# Antibody variants against a DUF465 domain-containing protein

The target is a DUF465 domain-containing protein from Candidatus Lambdaproteobacteria: MEAKDRELLKTHRKSNYELDKLAKEHDELEAKISEMEHAKGLSPDDEIRLHKLKKRKLEGRERLEEIFQTLR

The starting antibody Fv, with its heavy (H:) and light (L:) chains each numbered sequentially: VH: EVQLQQSGPELVKPGASVKMSCKASGYGAYGASIHWVKQKPGQGLEWIGFIVLLTGTTKYNEKFKGKATLTSDKSSSTAYMELSSLTSKDSAVYYCARYSTDYSGLDYWGQGTTLTVSS VL: DVLMTQTPLSLPVSLGDQASISCRSSQSLVNSDGNTKLEWYLQKPGQSPKLLIYKVSNRFSGVPDRFSGSGSGTDFTLKISRVEAEDLGVYYCFQSLHLPLTFGGGTKLEIK

In silico complex, binder last:
Amino acid sequence: MEAKDRELLKTHRKSNYELDKLAKEHDELEAKISEMEHAKGLSPDDEIRLHKLKKRKLEGRERLEEIFQTLR
Amino acid sequence: EVQLQQSGPELVKPGASVKMSCKASGYGAYGASIHWVKQKPGQGLEWIGFIVLLTGTTKYNEKFKGKATLTSDKSSSTAYMELSSLTSKDSAVYYCARYSTDYSGLDYWGQGTTLTVSS
Amino acid sequence: DVLMTQTPLSLPVSLGDQASISCRSSQSLVNSDGNTKLEWYLQKPGQSPKLLIYKVSNRFSGVPDRFSGSGSGTDFTLKISRVEAEDLGVYYCFQSLHLPLTFGGGTKLEIK
Repeated sequence: MEAKDRELLKTHRKSNYELDKLAKEHDELEAKISEMEHAKGLSPDDEIRLHKLKKRKLEGRERLEEIFQTLR
Repeated sequence: EVQLQQSGPELVKPGASVKMSCKASGYGAYGASIHWVKQKPGQGLEWIGFIVLLTGTTKYNEKFKGKATLTSDKSSSTAYMELSSLTSKDSAVYYCARYSTDYSGLDYWGQGTTLTVSS
Repeated sequence: DVLMTQTPLSLPVSLGDQASISCRSSQSLVNSDGNTKLEWYLQKPGQSPKLLIYKVSNRFSGVPDRFSGSGSGTDFTLKISRVEAEDLGVYYCFQSLHLPLTFGGGTKLEIK
């Protein structure tokens, strides 16, 4: 995330529900992905779940970028 | 990007404990995984363990279990490391670093905390 | 524990030279997702380490293209095509797959 977009998030987060929700979801996904990547004995189902979490994280970043374009 | 600010240098006696801090700021700070790394003077890097700030989940290098205790305060995005039963072997610079699941790497590092255990 | 062996321990160069640093791991660093969890860090004198390369060959943001990483499985190489004064310091390889996470012993890049 570029410095300009971080400033937009900081400025608008409390007054924009979607920005706040996306920022919180990003933090939760980052934490969970980090825990799973260093867990022992991931099952095939766990590997699928990890992949889905990474996709959701990417989708959230893409949505943030769309919103930032409208705020500029 | 995350910035990591570590607490200042410590001079302590053998047998004491010390608790140092690592404050994460910026986008993604609350979800960050904070890793701790030891470097003795003129020597290489040794991984201690990590803590996930949001959940308090920890993993330790077995070598440091019983020596290091990692905790966090998620409201302030701050990780702590307590080192107990200090000896001269614990004298080192201690770094914290943020793990990125995007890069699978330690992309941002604190400035280091110098610990001197004086006998 | 995964042993990370770097060679050479010291690499004296002239400015403008090519430099090559080797890292070998005692176990495969290939994750089940196909990614290889091998990184390179530079620690300049008096500074914290900085990430240079992740996943073997990807340059971190702001890292010049004169740095390149290569390798697979257990054998890895960092190359600097034209060494500049700002490149001097100690280079570490690091594996981020197997607990405990482990660094190589370091390679000091210094002026002849």

All structures and binding outcomes here are computed predictions, and none has been tested by experiment.

## L:S32M/K37L

With L:S32M/K37L, the modelled interaction gets much weaker. In the starting design, our first reference, L:Ser32 in CDR-L1 hydrogen bonds to the target's Glu47, while L:Lys37 only grazes Glu37 (unprefixed residues always belong to the target). The variant cannot be placed with confidence. Putting hydrophobic side chains beside acidic ones is a plausible cause, but the swaps cannot be judged separately, and both are dropped.

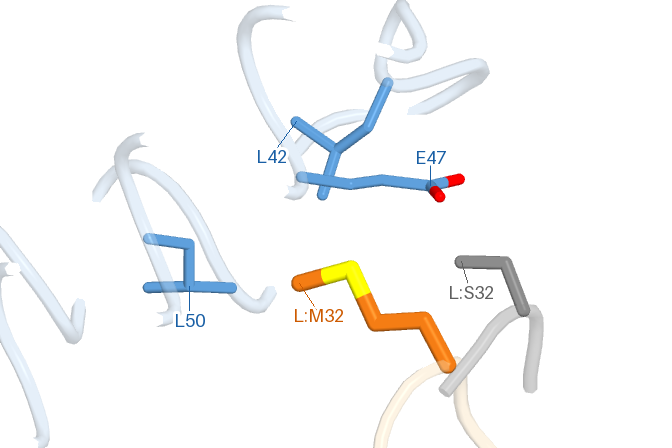
L:S32M near Leu42, Glu47 and Leu50, with the old side chain in gray, the new one in orange and target residues in blue. Here and below, any dashes link polar atoms that lie close in one sampled model; only those that persist from model to model count as bonds in the text.

## L:N31R

L:N31R, also in CDR-L1, makes the modelled interaction stronger. L:Asn31 has no lasting contact with the target, whereas arginine forms a salt bridge with Glu47. Its length and positive charge probably let it reach a carboxylate that asparagine leaves alone. The framework residue H:Glu1 loses its salt bridge to Arg6, but the balance is favorable and this variant becomes the reference.

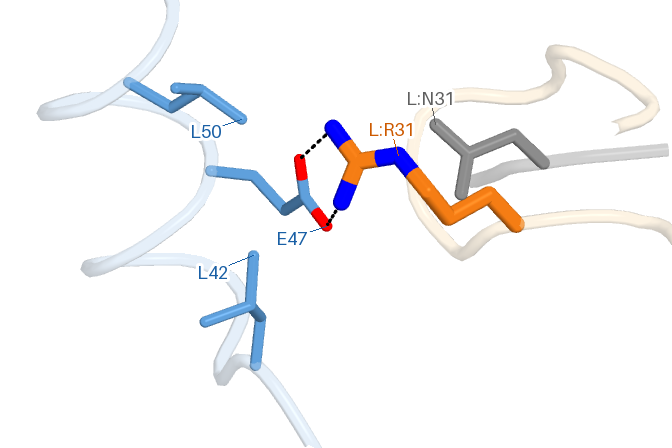
L:N31R with the target's Leu42, Glu47 and Leu50.

## H:F50L/L:S32K

Combining H:F50L with L:S32K strengthens the modelled interaction. In CDR-H2, leucine rests against His38 as phenylalanine did. L:Lys32 still lies against Glu47, but trades the serine's hydrogen bond to that residue for one to the backbone of Leu42, in a target loop. H:Thr55 also picks up packing against Glu35. This comparison alone cannot assign the gain to either swap, and both enter the reference.

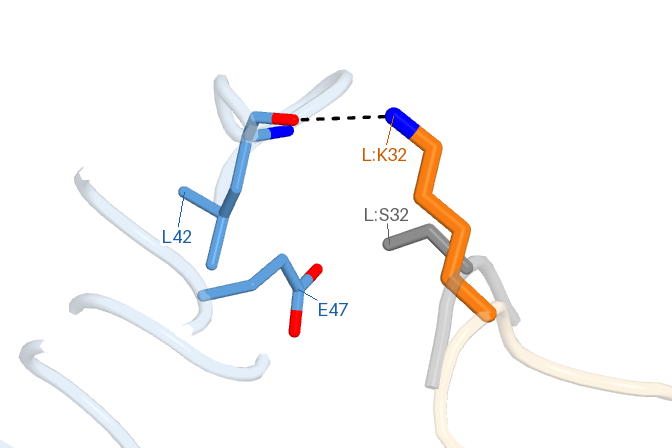
L:S32K beside the target's Leu42 and Glu47.

## H:T101R

The modelled interaction becomes far weaker with H:T101R. In the reference, this CDR-H3 threonine hydrogen bonds to Glu30 and Lys57, also bonds to Glu30 through its backbone, and nestles against Glu30, Ile33 and Ser34. With arginine, no reliable binding geometry emerges. Nearby glutamates might seem to invite a positive charge, but the site is probably too snug, and it also holds Lys57. Threonine stays.

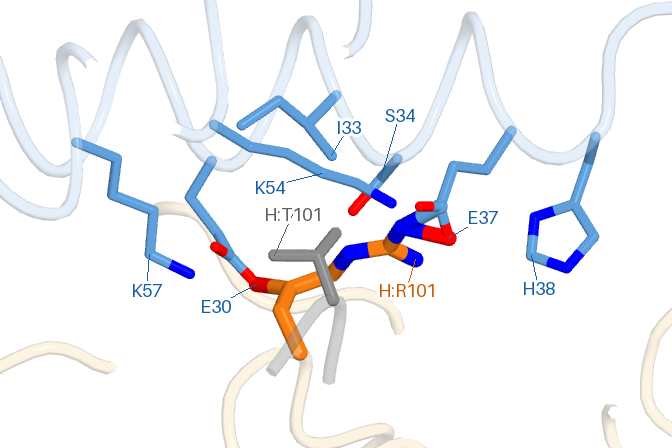
H:T101R among the target's Glu30, Ile33, Ser34, Glu37, His38, Lys54 and Lys57.

## H:Y99H

H:Y99H weakens the modelled interaction. H:Tyr99, in CDR-H3, lays its ring against Ser34 and His38 and hydrogen bonds to Glu37. Histidine merely brushes Glu30 and Glu37. Although it is also aromatic and polar, it seems too short to provide the packing and the hydrogen bond, so the reference keeps tyrosine.

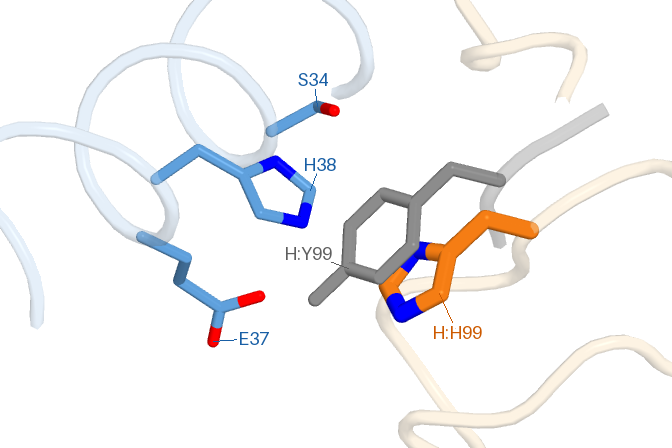
H:Y99H with the target's Ser34, Glu37 and His38.

## H:A29K/Y99H

Pairing the swaps in H:A29K/Y99H leaves the modelled interaction much weaker than the reference. H:Ala29 in CDR-H1 has only a glancing contact with Asp27, and H:Tyr99 engages Ser34, Glu37 and His38. The variant has no dependable placement on the target. Since histidine alone costs less, lysine appears to add to the damage despite the nearby acid. Neither swap is kept.

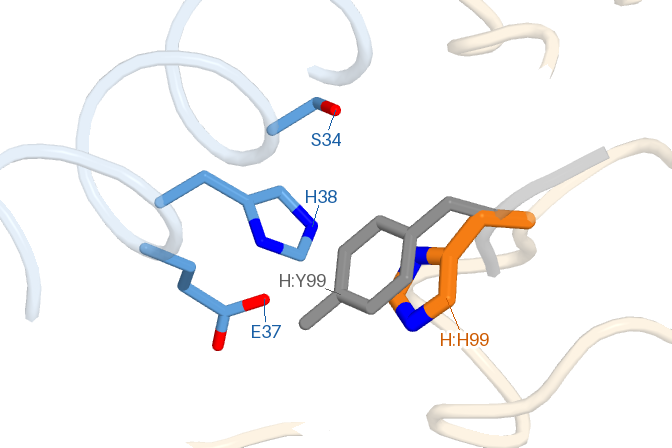
H:Y99H in the double variant, beside Ser34, Glu37 and His38.

## H:T55S/L:K32S

Under H:T55S/L:K32S, the modelled interaction is essentially unchanged. H:Ser55 in CDR-H2 keeps the hydrogen bond to Glu35 but loses threonine's packing there. L:Ser32 gives up the Leu42 backbone and hydrogen bonds to Glu47 again. Each position still has a polar partner, which may explain the tolerance. The reference stands.

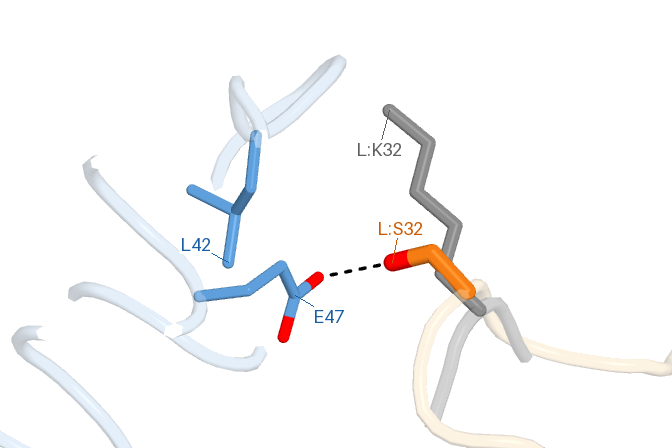
L:K32S next to the target's Leu42 and Glu47.

## H:S100N

H:S100N makes no real difference to the modelled interaction. Serine and asparagine at this CDR-H3 position both just skim Glu30. One small polar side chain apparently serves as well as the other, and serine remains in the reference.

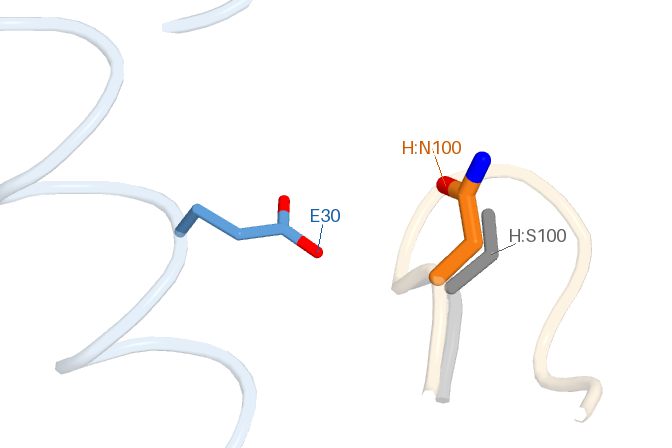
H:S100N near the target's Glu30.

## H:S104D

A weaker modelled interaction follows H:S104D. The CDR-H3 serine sits at the edge of contact with Glu37, so aspartate brings a negative charge close to that carboxylate. H:Tyr99 loses its hydrogen bond to Glu37, H:Ser33 loses its bond to Ser34, and H:Asp102 ends up near the like charge of Glu30. Repulsion probably unsettles the surrounding contacts. The swap is discarded.

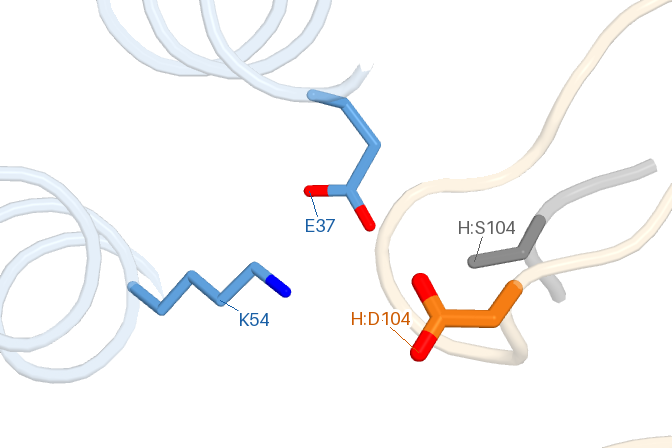
H:S104D with the target's Glu37 and Lys54.

## H:L54T

H:L54T sharply weakens the modelled interaction. H:Leu54 in CDR-H2 covers Glu28 and Ala31, while threonine hardly reaches Ala31. H:Thr57 also stops packing against Glu35, and a new contact between H:His35 and His38 does not compensate. This stretch of helix seems to need a longer nonpolar side chain to cover the alanine and the aliphatic part of the glutamate. Leucine is retained.

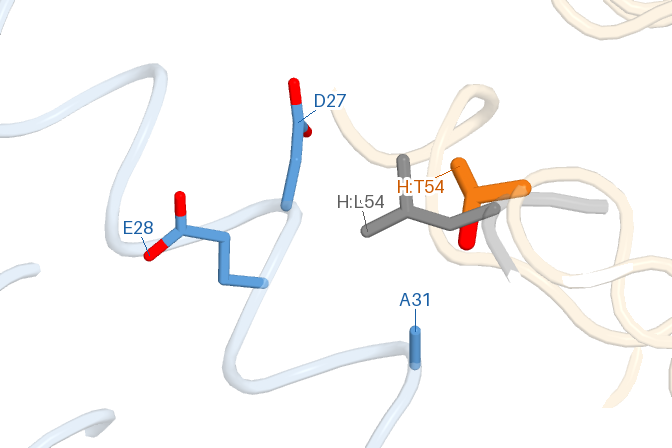
H:L54T beside the target's Asp27, Glu28 and Ala31.

## H:G31F

With H:G31F, the modelled interaction gets far weaker. H:Gly31 in CDR-H1 lightly touches Asp27, Glu30 and Ala31, and the phenylalanine variant yields no trustworthy arrangement of the complex. Sparse contacts need not mean spare room: glycine may be what lets the loop approach the helix so closely. It stays in the reference.

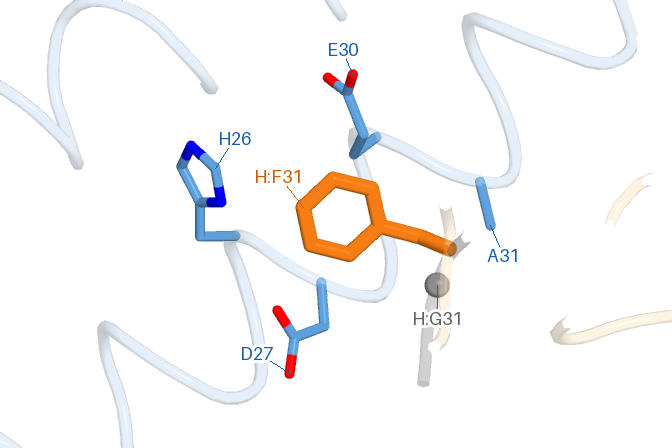
H:G31F against the target's His26, Asp27, Glu30 and Ala31.

## H:T55S

On its own, H:T55S leaves the modelled interaction about where it was. Serine preserves the hydrogen bond to Glu35 without the packing, so threonine's methyl group looks dispensable, though the reference keeps it. Adding L:K32S to this swap was also neutral. That suggests L:Lys32 offers little over serine and that the earlier paired gain may owe more to H:F50L, although the unchanged His38 contact does not show why.

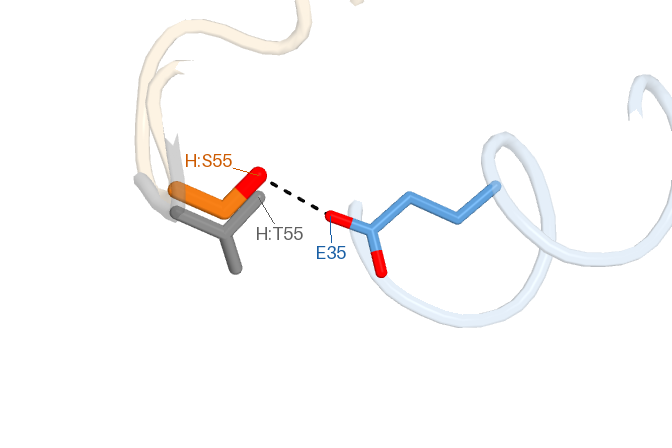
H:T55S with the target's Glu35.

## H:G31N

H:G31N makes the modelled interaction much weaker. Glycine's light contacts with Asp27, Glu30 and Ala31 again give way to a complex that cannot be confidently modelled. Asparagine is polar and far smaller than phenylalanine, so the difficulty is probably having a side chain here, whether through crowding or altered backbone geometry. The swap is dropped.

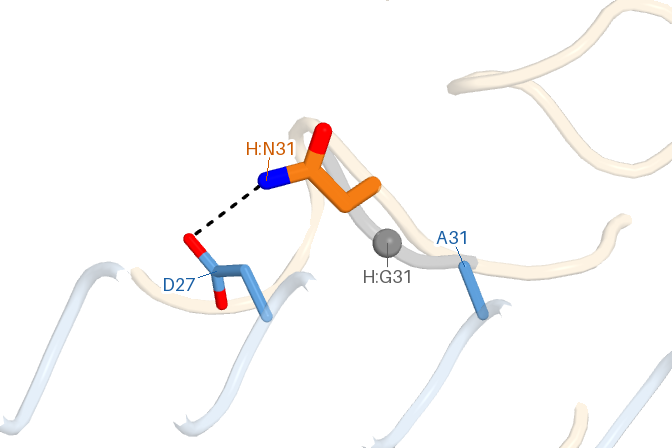
H:G31N near the target's Asp27 and Ala31.

## H:S100L

The modelled interaction weakens with H:S100L. Leucine packs against Glu30, which serine only skims, but H:Asp102 now lies near Glu30 and L:Asp33 near Glu37, each facing its own charge. Given that asparagine is tolerated, hydrophobic bulk beside the carboxylate may be the problem, perhaps shifting the loops. The extra contact brings no net benefit, and serine stays.

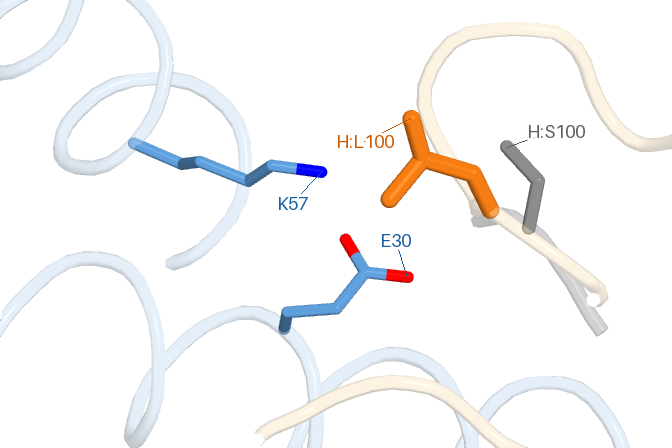
H:S100L with the target's Glu30 and Lys57.

## L:R31D

Reversing the charge with L:R31D greatly weakens the modelled interaction. The arginine's salt bridge to Glu47 disappears, and aspartate finds no stable partner. L:Lys32 takes over the pairing with Glu47 but releases the Leu42 backbone, while H:Tyr99 loses its hydrogen bond to Glu37. Arginine outperforms both asparagine and aspartate, which argues for positive charge at this position, and it is kept.

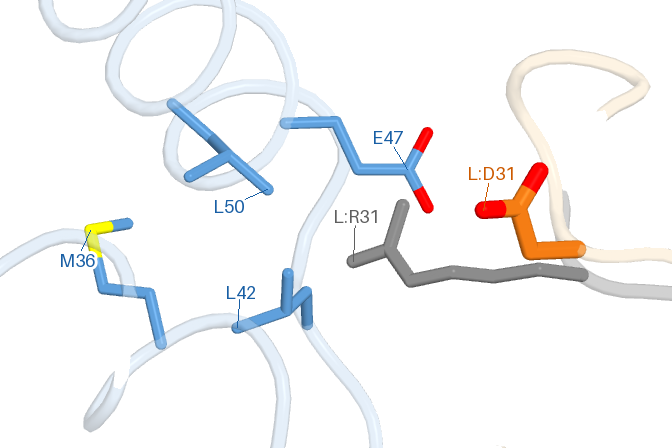
L:R31D among the target's Met36, Leu42, Glu47 and Leu50.

## L:S96N

L:S96N gives a stronger modelled interaction. L:Ser96 in CDR-L3 makes no consistent contact, whereas the longer asparagine hydrogen bonds to His38, and L:Leu101 now packs against the same histidine. Meanwhile H:Ser33 loses its hydrogen bond to Ser34, H:Thr101 loses its backbone bond to Glu30, and H:Asp102 sits close to Glu30. Better engagement of His38 apparently outweighs these costs, and the variant becomes the reference.

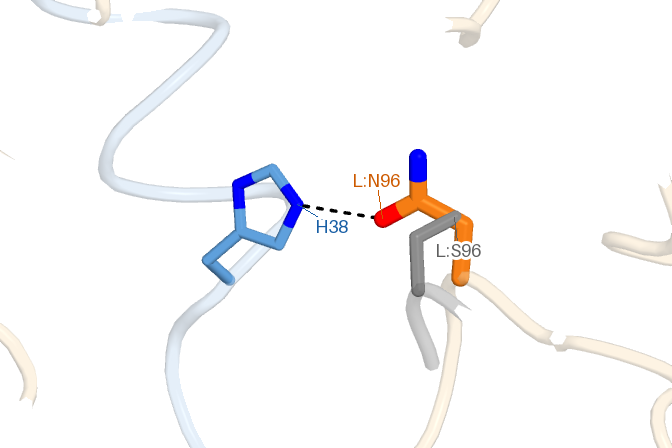
L:S96N beside the target's His38.

## H:Y30R

After H:Y30R, the modelled interaction holds steady. Arginine in CDR-H1 lies against Asp27 as tyrosine does, without forming a salt bridge. H:Thr101 recovers its backbone bond to Glu30, and H:Asp102 is no longer close to that acid. The contacts do not explain why this brings no gain, and tyrosine remains.

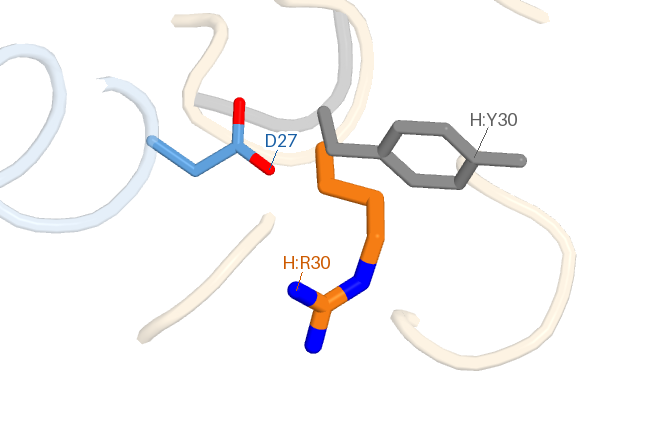
H:Y30R with the target's Asp27.

## H:G31I

H:G31I results in a weaker modelled interaction. In the current reference, H:Gly31 makes a backbone-to-backbone hydrogen bond with Ala31, but isoleucine has no persistent target contact. H:Tyr27 leaves Met1, Leu9 and Ala23 for Ala3, Lys4 and Glu7, suggesting that the binder has shifted. As with the other replacements, a side chain seems to prevent close approach. Glycine is retained.

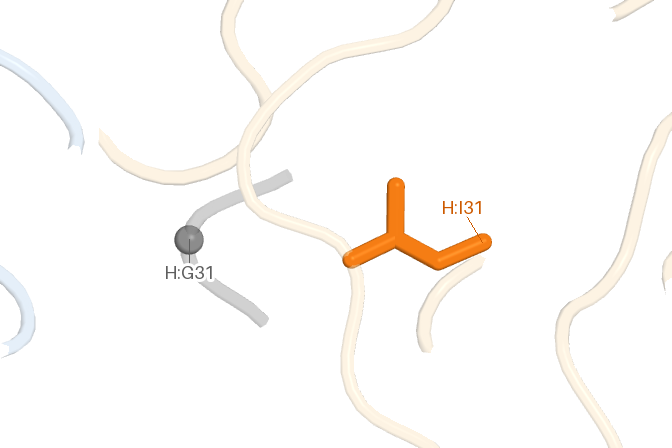
H:G31I, with the old binder laid onto the new pose and no target residue close enough to draw.

## The final design and what the target favors

The best design overall carries H:F50L and L:N31R/S32K/S96N. Its modelled interaction is much stronger than that of the starting design, and its predicted interface is moderately confident.

Its sequences are: VH: EVQLQQSGPELVKPGASVKMSCKASGYGAYGASIHWVKQKPGQGLEWIGLIVLLTGTTKYNEKFKGKATLTSDKSSSTAYMELSSLTSKDSAVYYCARYSTDYSGLDYWGQGTTLTVSS VL: DVLMTQTPLSLPVSLGDQASISCRSSQSLVRKDGNTKLEWYLQKPGQSPKLLIYKVSNRFSGVPDRFSGSGSGTDFTLKISRVEAEDLGVYYCFQNLHLPLTFGGGTKLEIK

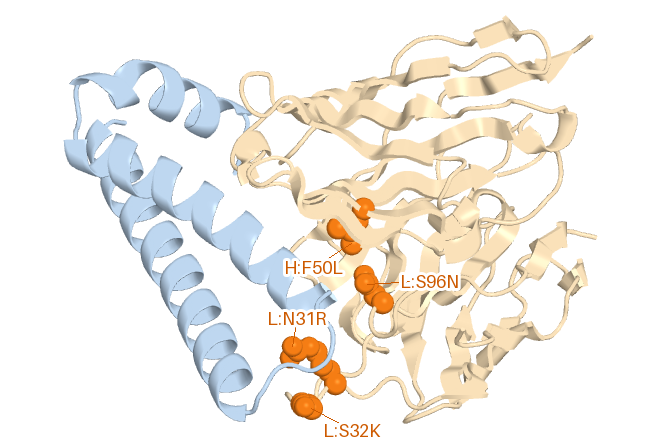
The whole final complex, with the target in pale blue, the binder in pale orange and side chains that differ from the start as orange spheres.

The predictions favor a close heavy-chain fit along the acidic helix running through Asp27 to His38. That means glycine at H:31, a long nonpolar side chain such as H:Leu54 over Glu28 and Ala31, a compact hydroxyl-bearing H:Thr101 between Glu30 and Lys57, and the full reach of H:Tyr99 across Ser34, Glu37 and His38. His38 also suits a hydrogen-bonding amide at L:96, with packing from H:Leu50 and L:Leu101. Glu47 favors a long positive side chain at L:31.

Other contacts persist without having been varied. H:Tyr27 packs against Met1, Leu9, Ala23, His26 and Leu64, H:Val52 and H:Thr57 meet Glu35, and H:Asp102 forms salt bridges with Lys57 and Arg61. There is some latitude for serine or threonine at H:55, serine or asparagine at H:100, tyrosine or arginine at H:30, and lysine or serine at L:32.

The models disfavor acids at L:31 and H:104, shorter side chains at H:54 and H:99, and added bulk at H:31 and H:101 or leucine at H:100. Positive charge is not a general remedy on this acidic surface: it is predicted to help where it has the room and reach to pair with a carboxylate.